Antibody Fv variants against Transmembrane and TPR repeat-containing protein 2

Target, Transmembrane and TPR repeat-containing protein 2: MPMLLLAIFVARLEDLKAFSPYPAALMNLGAILHLNGRLQKAEANYLRALQLKPDDIITQSNLRKLWNIMEKQGLKTSKT

Starting Fv, with heavy (HC) and light (LC) chains each numbered sequentially: VH: QVQLTESGPGLVAPSQSLSITCTVSGFSRPSIGDHWVRQPPGKGLEWLVVIWWDDDKNYNSALKSRLSISKDNSKSQVFLKMNSLQTDDTAMYYCAREFLMQYWGQGTTLTVSS VL: DIELTQSPATLSVTPGDSVSLSCRASQSVHFAVHWYQQKSHESPRLLIKYADSLESGIPSRFSGSGSGTDFTLSINSVETEDFGMYFCQQIRSTPRTFGGGTKLEIK

Co-folded model of the target and the binder:
Amino acid sequence: MPMLLLAIFVARLEDLKAFSPYPAALMNLGAILHLNGRLQKAEANYLRALQLKPDDIITQSNLRKLWNIMEKQGLKTSKT
Amino acid sequence: QVQLTESGPGLVAPSQSLSITCTVSGFSRPSIGDHWVRQPPGKGLEWLVVIWWDDDKNYNSALKSRLSISKDNSKSQVFLKMNSLQTDDTAMYYCAREFLMQYWGQGTTLTVSS
Amino acid sequence: DIELTQSPATLSVTPGDSVSLSCRASQSVHFAVHWYQQKSHESPRLLIKYADSLESGIPSRFSGSGSGTDFTLSINSVETEDFGMYFCQQIRSTPRTFGGGTKLEIK
Repeated sequence: MPMLLLAIFVARLEDLKAFSPYPAALMNLGAILHLNGRLQKAEANYLRALQLKPDDIITQSNLRKLWNIMEKQGLKTSKT
Repeated sequence: QVQLTESGPGLVAPSQSLSITCTVSGFSRPSIGDHWVRQPPGKGLEWLVVIWWDDDKNYNSALKSRLSISKDNSKSQVFLKMNSLQTDDTAMYYCAREFLMQYWGQGTTLTVSS
Repeated sequence: DIELTQSPATLSVTPGDSVSLSCRASQSVHFAVHWYQQKSHESPRLLIKYADSLESGIPSRFSGSGSGTDFTLSINSVETEDFGMYFCQQIRSTPRTFGGGTKLEIK
């Protein structure tokens, strides 16, 4: 898969985040960023989704798995 | 209404092992996660361990060599075992449920004394 | 381990006062901070989740704010049932550490 196509895809999804306040859209963007290896951006989207819908089990499960990966890699949360 | 109830030995001698059971009632779906937390008398809270719905586990690294956690979903029970007890393991032991730890038991006291 | 530092250790207040409790993390935890109340001889009670989301059944005089390393629990017009210990907790990293607590007591 060309890295340029992946980067364009990720950039487009981040633009959709700017236009969608819904928890499901934030969770879906987080999941796509997660699969594409954008771990810190995925974390931010999952956490924002959980601020809006704290009891969403799917987002919780995705975030738990993301945090395990980030801890094993020594990745800290983004500054902001 | 959700109830978590811890049961354990109460008094244990140093160097022995602790086994505590958390029994849950009133929870109508599979749990996403179950945690153990302790609180020494007059002191703060210390998170110990979690078991997740897929049997994955995360441990407080300072205690990992002495802790084990397991569950029996058919009995709605979660188990904590802690080996090599010392007097500074004296505390109230709580179970808590879910990702947010919004459900807590009333706790069970462990005293480690000779 | 991520260390959480709560200040002040003790707040002495008169009912009706408004107060703010501080929690500072040794590294960024984004929004992943919870606040608990613990009254004498009781288990902890979740008040605030994800820094600013009020738990169901908690009075609206409680609110939370902050992100990154600095977090605040605010109580607008303290009531007599609010006395007790307040703990912050981070859930971003294992172990899910708690702060040392702030005791809210009557003046």

Nothing was measured in the laboratory; all structures and effects on binding came from computational prediction.

The first variant, HC R29F + HC L100F + LC Y50D, ranked far lower than the starting design, which served as the reference. HC R29 had rested against target I57 and HC L100 against P54, while LC Y50 had covered L47, L50 and P54 and made a backbone hydrogen bond with Q51. The variant could not be placed reliably on the target. Aspartate would suit that greasy patch poorly, but no single swap could be blamed.

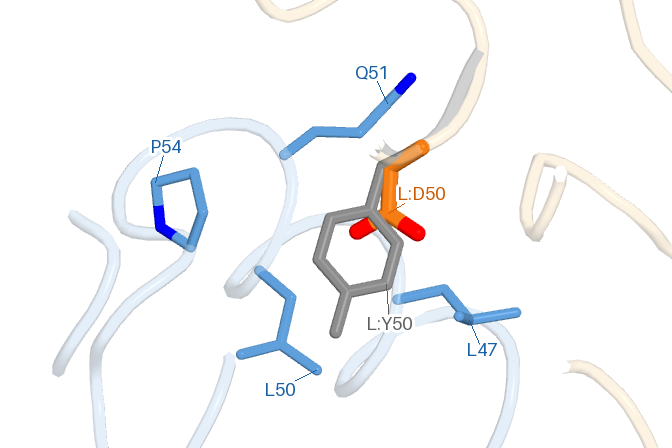
LC Y50D laid onto the reference pose near target L47, L50, Q51 and P54, with the old side chain gray, the new one orange and target residues blue. In every panel, a dashed line is a polar contact in that particular model; the discussion ignores those that don't recur across predictions.

LC H30I was predicted to weaken binding sharply. The CDR-L1 histidine had sat against target A44, L47 and T77, and with isoleucine the binding orientation became uncertain. This partly polar site may prefer a flat, polar ring to a branched hydrocarbon.

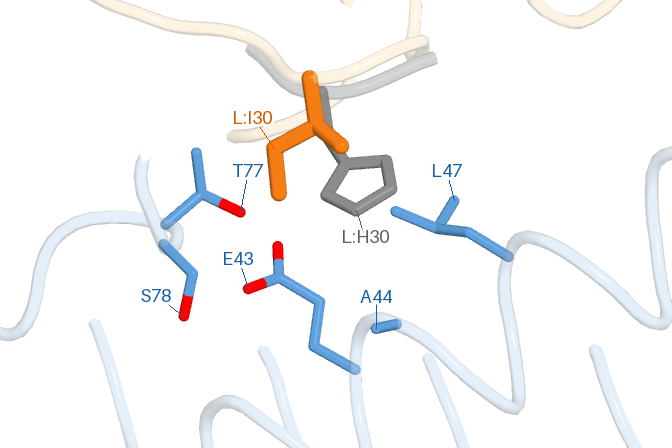
LC H30I superposed on the reference pose, with target A44, L47 and T77.

With LC F31K, predicted affinity was about unchanged, and the reference stayed. Phenylalanine had touched target L47 and Q51, whereas lysine only grazed Q51. LC D52 and S53 lost their hydrogen bonds to Q51, and HC L100 left P54. A new backbone hydrogen bond from LC S28 to target T77 may have offset those losses.

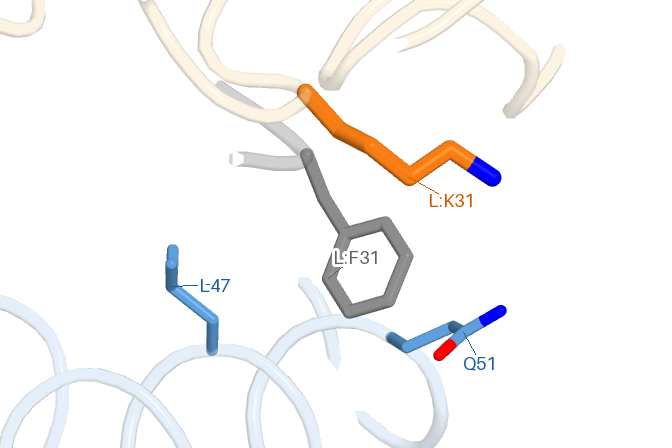
LC F31K beside target L47 and Q51.

LC R92M was computed to be highly unfavorable. This CDR-L3 arginine had formed a salt bridge with target E43, leaned on W67 and hydrogen-bonded to the L75 backbone. The methionine variant had no dependable pose. Methionine keeps a long, flexible chain but lacks the charge and hydrogen-bond donors, which suggested that those mattered.

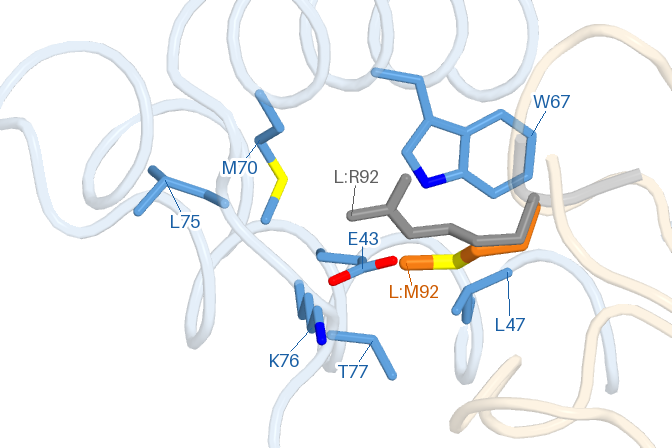
LC R92M overlaid on the reference pose, with target E43, W67 and L75.

LC S53D was expected to hurt badly. The CDR-L2 serine had hydrogen-bonded to the backbone of target Q51, and the aspartate variant could not be positioned with confidence. A negative charge near a backbone carbonyl, and next to LC D52, may have been hard to accommodate.

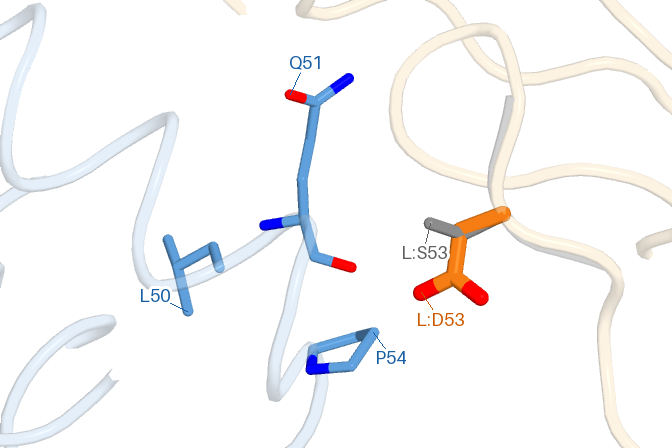
LC S53D laid onto the reference pose beside target Q51 and P54.

Predicted affinity increased with LC F31I, and this variant became the reference. Isoleucine kept the phenylalanine's contacts with target L47 and Q51. LC D52 settled against Q51, while HC F99 drew away from R64. Together with the lysine result, this suggested that the ring was dispensable and that a compact hydrophobic side chain fitted better beside the leucine.

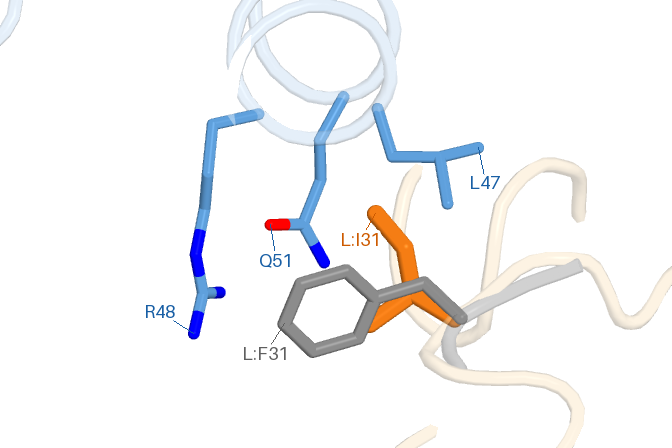
LC F31I with target L47, R48 and Q51.

LC Y50N ranked much lower than the new reference. Asparagine kept the backbone hydrogen bond with target Q51 but gave up the tyrosine's packing against L47, L50, Q51 and P54. HC F99 gained contact with L63 and R64, and LC R92 formed a salt bridge with E71, without making up the difference. A small polar amide was probably a poor partner for this largely nonpolar surface.

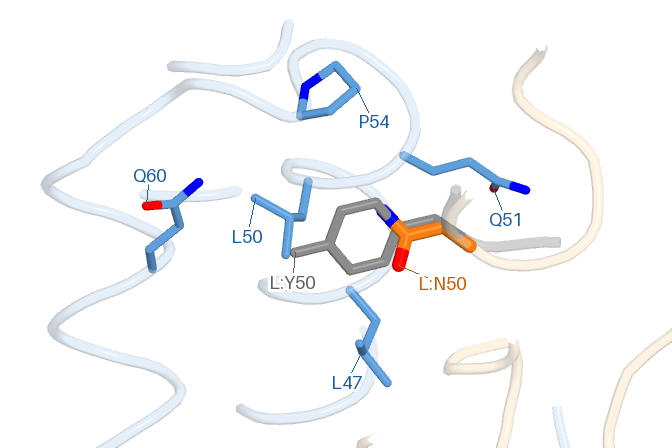
LC Y50N facing target L47, L50, Q51 and P54.

HC W52F + HC F99I + LC Q27S was predicted to weaken binding greatly. HC F52 still lay against target R64, as the tryptophan had. HC I99 retained Q60 but lost the phenylalanine's contact with W67, and LC S27 no longer reached K76. Hydrogen bonds from HC D56 to N68 and from LC R92 to the L75 backbone also disappeared. The cost could not be divided among the swaps.

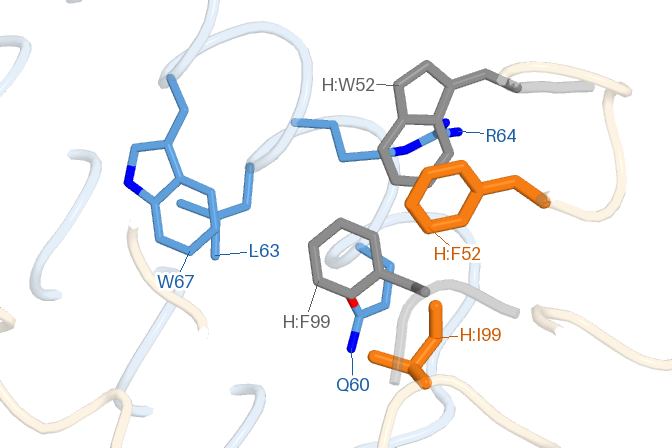
HC F99I and HC W52F with target Q60, L63, R64 and W67.

HC F99L alone was computed to be strongly unfavorable. Leucine kept target Q60 and W67, adding L63 and a backbone hydrogen bond with Q60, while HC I32 reached Q60 and HC Q102 bonded to D55. However, LC A32 left W67, LC D52 eased off Q51, and LC R92 lost its bond to L75. The local contacts did not explain the drop; the CDR-H3 ring may have helped seat the light chain.

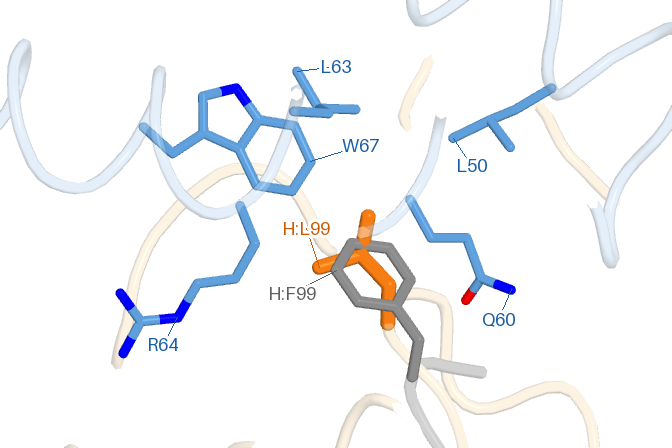
HC F99L among target Q60, L63, R64 and W67.

LC T94L ranked about level with the reference and was not kept. The backbone hydrogen bond between LC T94 and target E71 vanished, and leucine found no lasting partner. HC D56 also lost N68, and HC F99 lost W67. These contacts appeared dispensable in this setting.

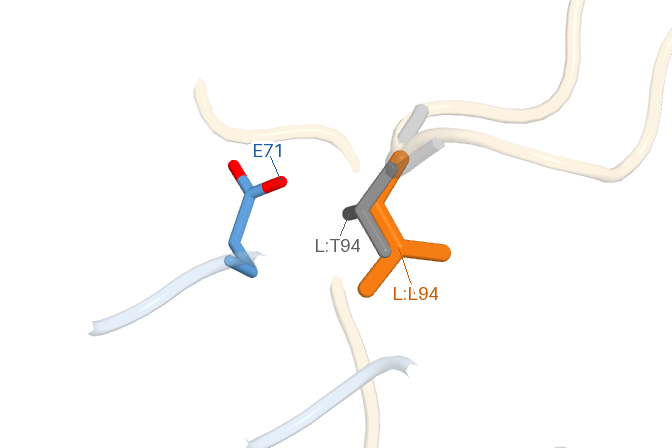
LC T94L near target E71.

Predicted affinity decreased steeply with LC K49S. This framework lysine had lain against target P54, and the serine variant gave no trustworthy pose. Serine may be too short to reach the proline, and it also removes a positive charge near target D55.

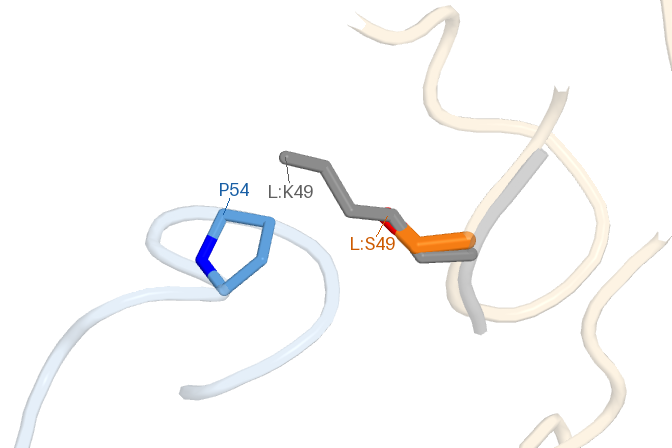
LC K49S superposed on the reference pose beside target P54.

HC R29Y + HC D54Y + LC S28V was expected to hurt considerably. HC R29 had only brushed target I57, HC D54 had formed a salt bridge with R64, and LC S28 had touched T77. None of the replacements held a stable contact. LC H30 also lost A44, and LC R92 its bond to L75. The broken salt bridge was a plausible cause, though it was not tested alone.

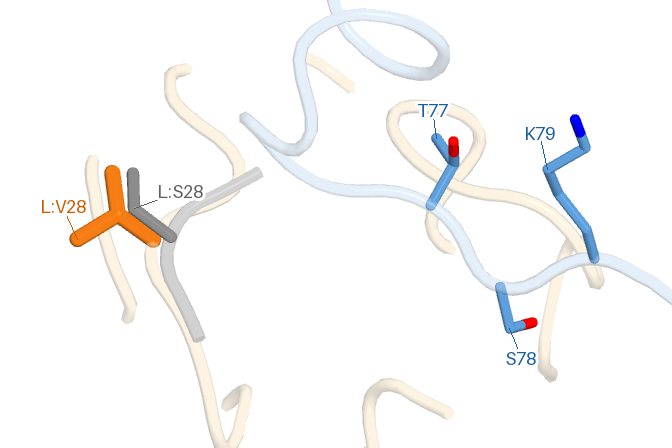
LC S28V near target T77, S78 and K79.

LC S53V was predicted to strengthen binding and was carried forward alongside LC F31I. Valine traded the serine's hydrogen bond to the target Q51 backbone for packing against that residue, while LC D52 packed less closely there. Since aspartate had fared so poorly, the position seemed to want a small uncharged side chain, with nonpolar contact worth more than the hydrogen bond.

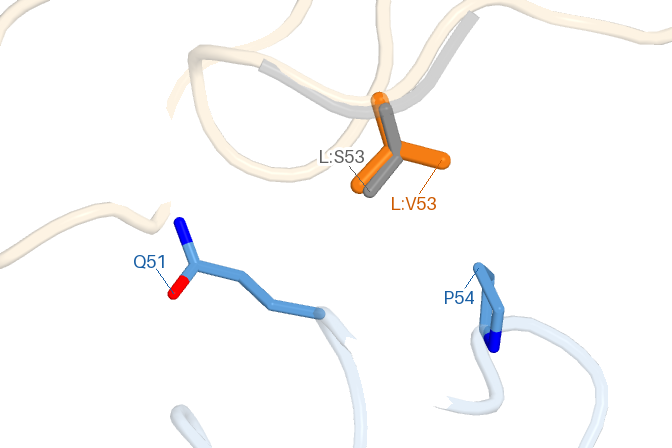
LC S53V beside target Q51 and P54.

LC D52S left predicted affinity essentially the same, so the reference was retained. Serine hydrogen-bonded to target Q51 just as aspartate had. The glutamine amide can pair with either, and the negative charge apparently added little.

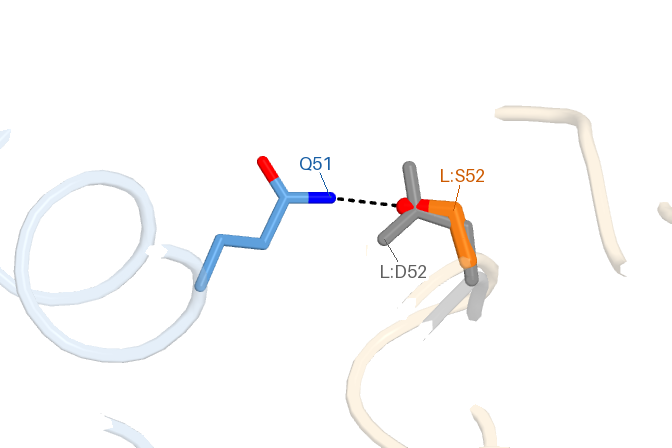
LC D52S next to target Q51.

HC W53D + HC L100A + LC S93Y ranked higher and became the reference. HC W53 had only skimmed target S61 and R64, whereas the aspartate formed a salt bridge with R64. HC A100 gave up the leucine's faint contacts with P54 and Q60. LC S93 had scarcely reached E71, but tyrosine lay against it and hydrogen-bonded to the T77 backbone.

Around these swaps, LC H30 exchanged target A44 for S78, LC R92 gained T77, and LC T94 added a hydrogen bond to E71. LC S28 lost T77 and LC Y50 lost L47. Both the salt bridge and the tyrosine's reach could have helped, but neither was isolated.

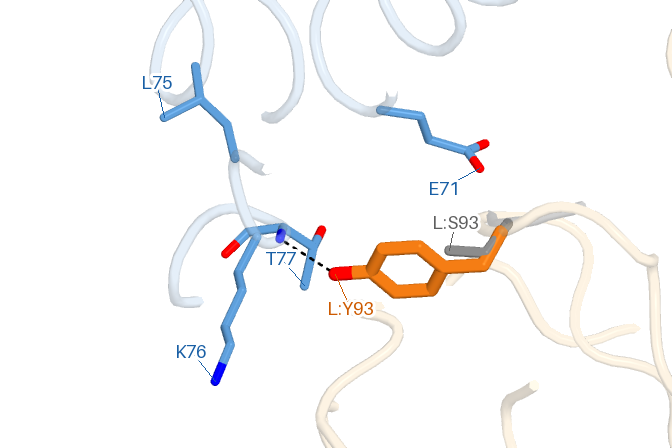
LC S93Y with target E71, L75, K76 and T77.

LC Y50P was computed to be roughly neutral and was not adopted. Proline lost the tyrosine's contacts with target L50 and P54 and its backbone hydrogen bond, only lightly touching Q51. HC F99 moved against L50 and may have compensated. The contrast with asparagine might reflect proline's nonpolar ring, or a reference in which LC Y50 already covered less of the target.

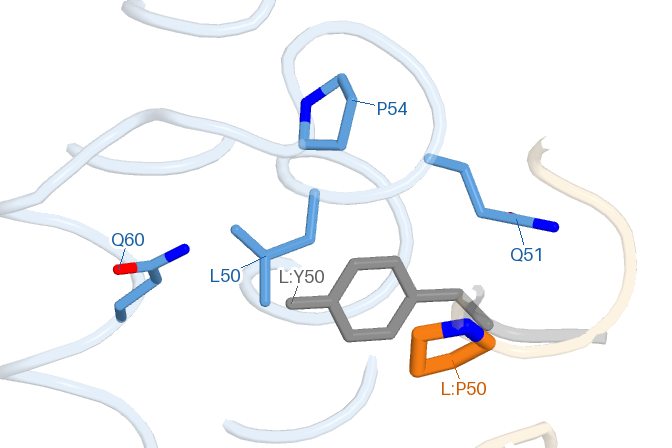
LC Y50P near target L50, Q51 and P54.

With HC F99I + LC H30K + LC Y93H, predicted affinity decreased greatly. HC I99 kept target Q60, R64 and W67 but lost L63. LC K30 kept L47 and gained a salt bridge with E43, abandoning T77, S78 and T80, while LC H93 lost the tyrosine's hold on E71 and T77. LC R92 shifted toward E43 and away from L75 and T77, and HC D56 lost its salt bridge with R64. Release of the target's C-terminal loop may have contributed, though the swaps could not be separated.

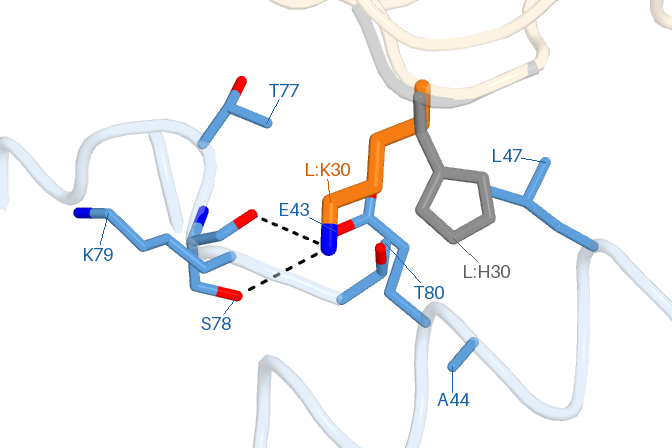
LC H30K with target E43, L47, T77, S78 and T80.

LC Y50R was predicted to weaken binding. Arginine kept the tyrosine's contact with target L50 and hydrogen-bonded to the P54 backbone, but no longer packed against P54 or bonded to Q51. LC K49 left P54, LC D52 and V53 left Q51, and LC E55 came close to the like-charged target D55. The long charged side chain seemed to unsettle its neighbors in a way proline had not.

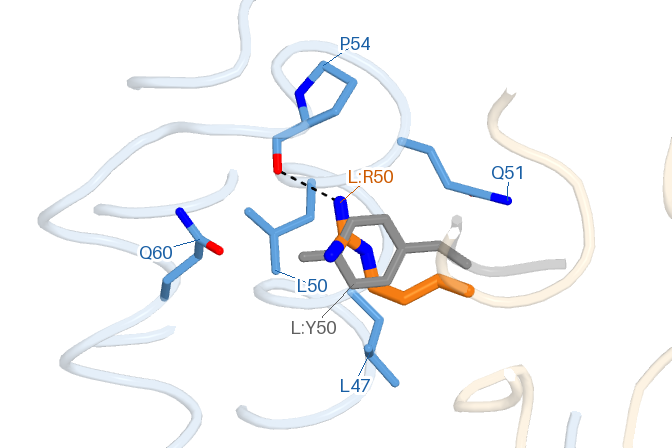
LC Y50R with target L50, Q51 and P54.

The best design carried HC W53D + HC L100A + LC F31I + LC S53V + LC S93Y. It ranked far higher than the start, and its interface was predicted with confidence.

Final sequence: VH: QVQLTESGPGLVAPSQSLSITCTVSGFSRPSIGDHWVRQPPGKGLEWLVVIWDDDDKNYNSALKSRLSISKDNSKSQVFLKMNSLQTDDTAMYYCAREFAMQYWGQGTTLTVSS VL: DIELTQSPATLSVTPGDSVSLSCRASQSVHIAVHWYQQKSHESPRLLIKYADVLESGIPSRFSGSGSGTDFTLSINSVETEDFGMYFCQQIRYTPRTFGGGTKLEIK

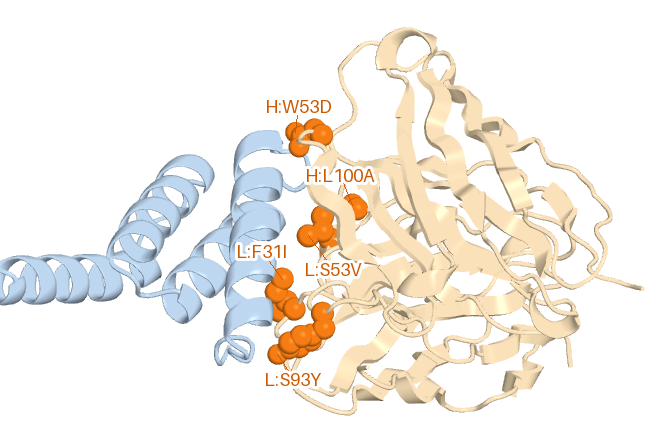
The final complex, with the target pale blue, the binder pale orange and side chains differing from the start as orange spheres.

Overall, the predictions favored mostly nonpolar cover for target L47, L50, Q51 and P54: compact hydrophobic residues at LC 31 and 53, the long lysine at LC 49, and tyrosine at LC 50, where proline was also tolerated in the improved design. LC 52 accepted either small hydrogen-bonding residue tried. Against target Q60, L63, R64 and W67, they favored phenylalanine at HC 99.

The preferred design met target R64 with aspartates at HC 53, 54 and 56, and E43 with LC R92. LC H30, R92 and Y93 held the loop from L75 to T80. The HC aspartates and LC Y93 were not tested singly, so their individual value remained uncertain.

The predictions argued against aliphatic replacements for HC F99, LC H30 and LC R92, against shortening LC K49 to serine, against asparagine or arginine at LC 50, and against a negative charge at LC 53.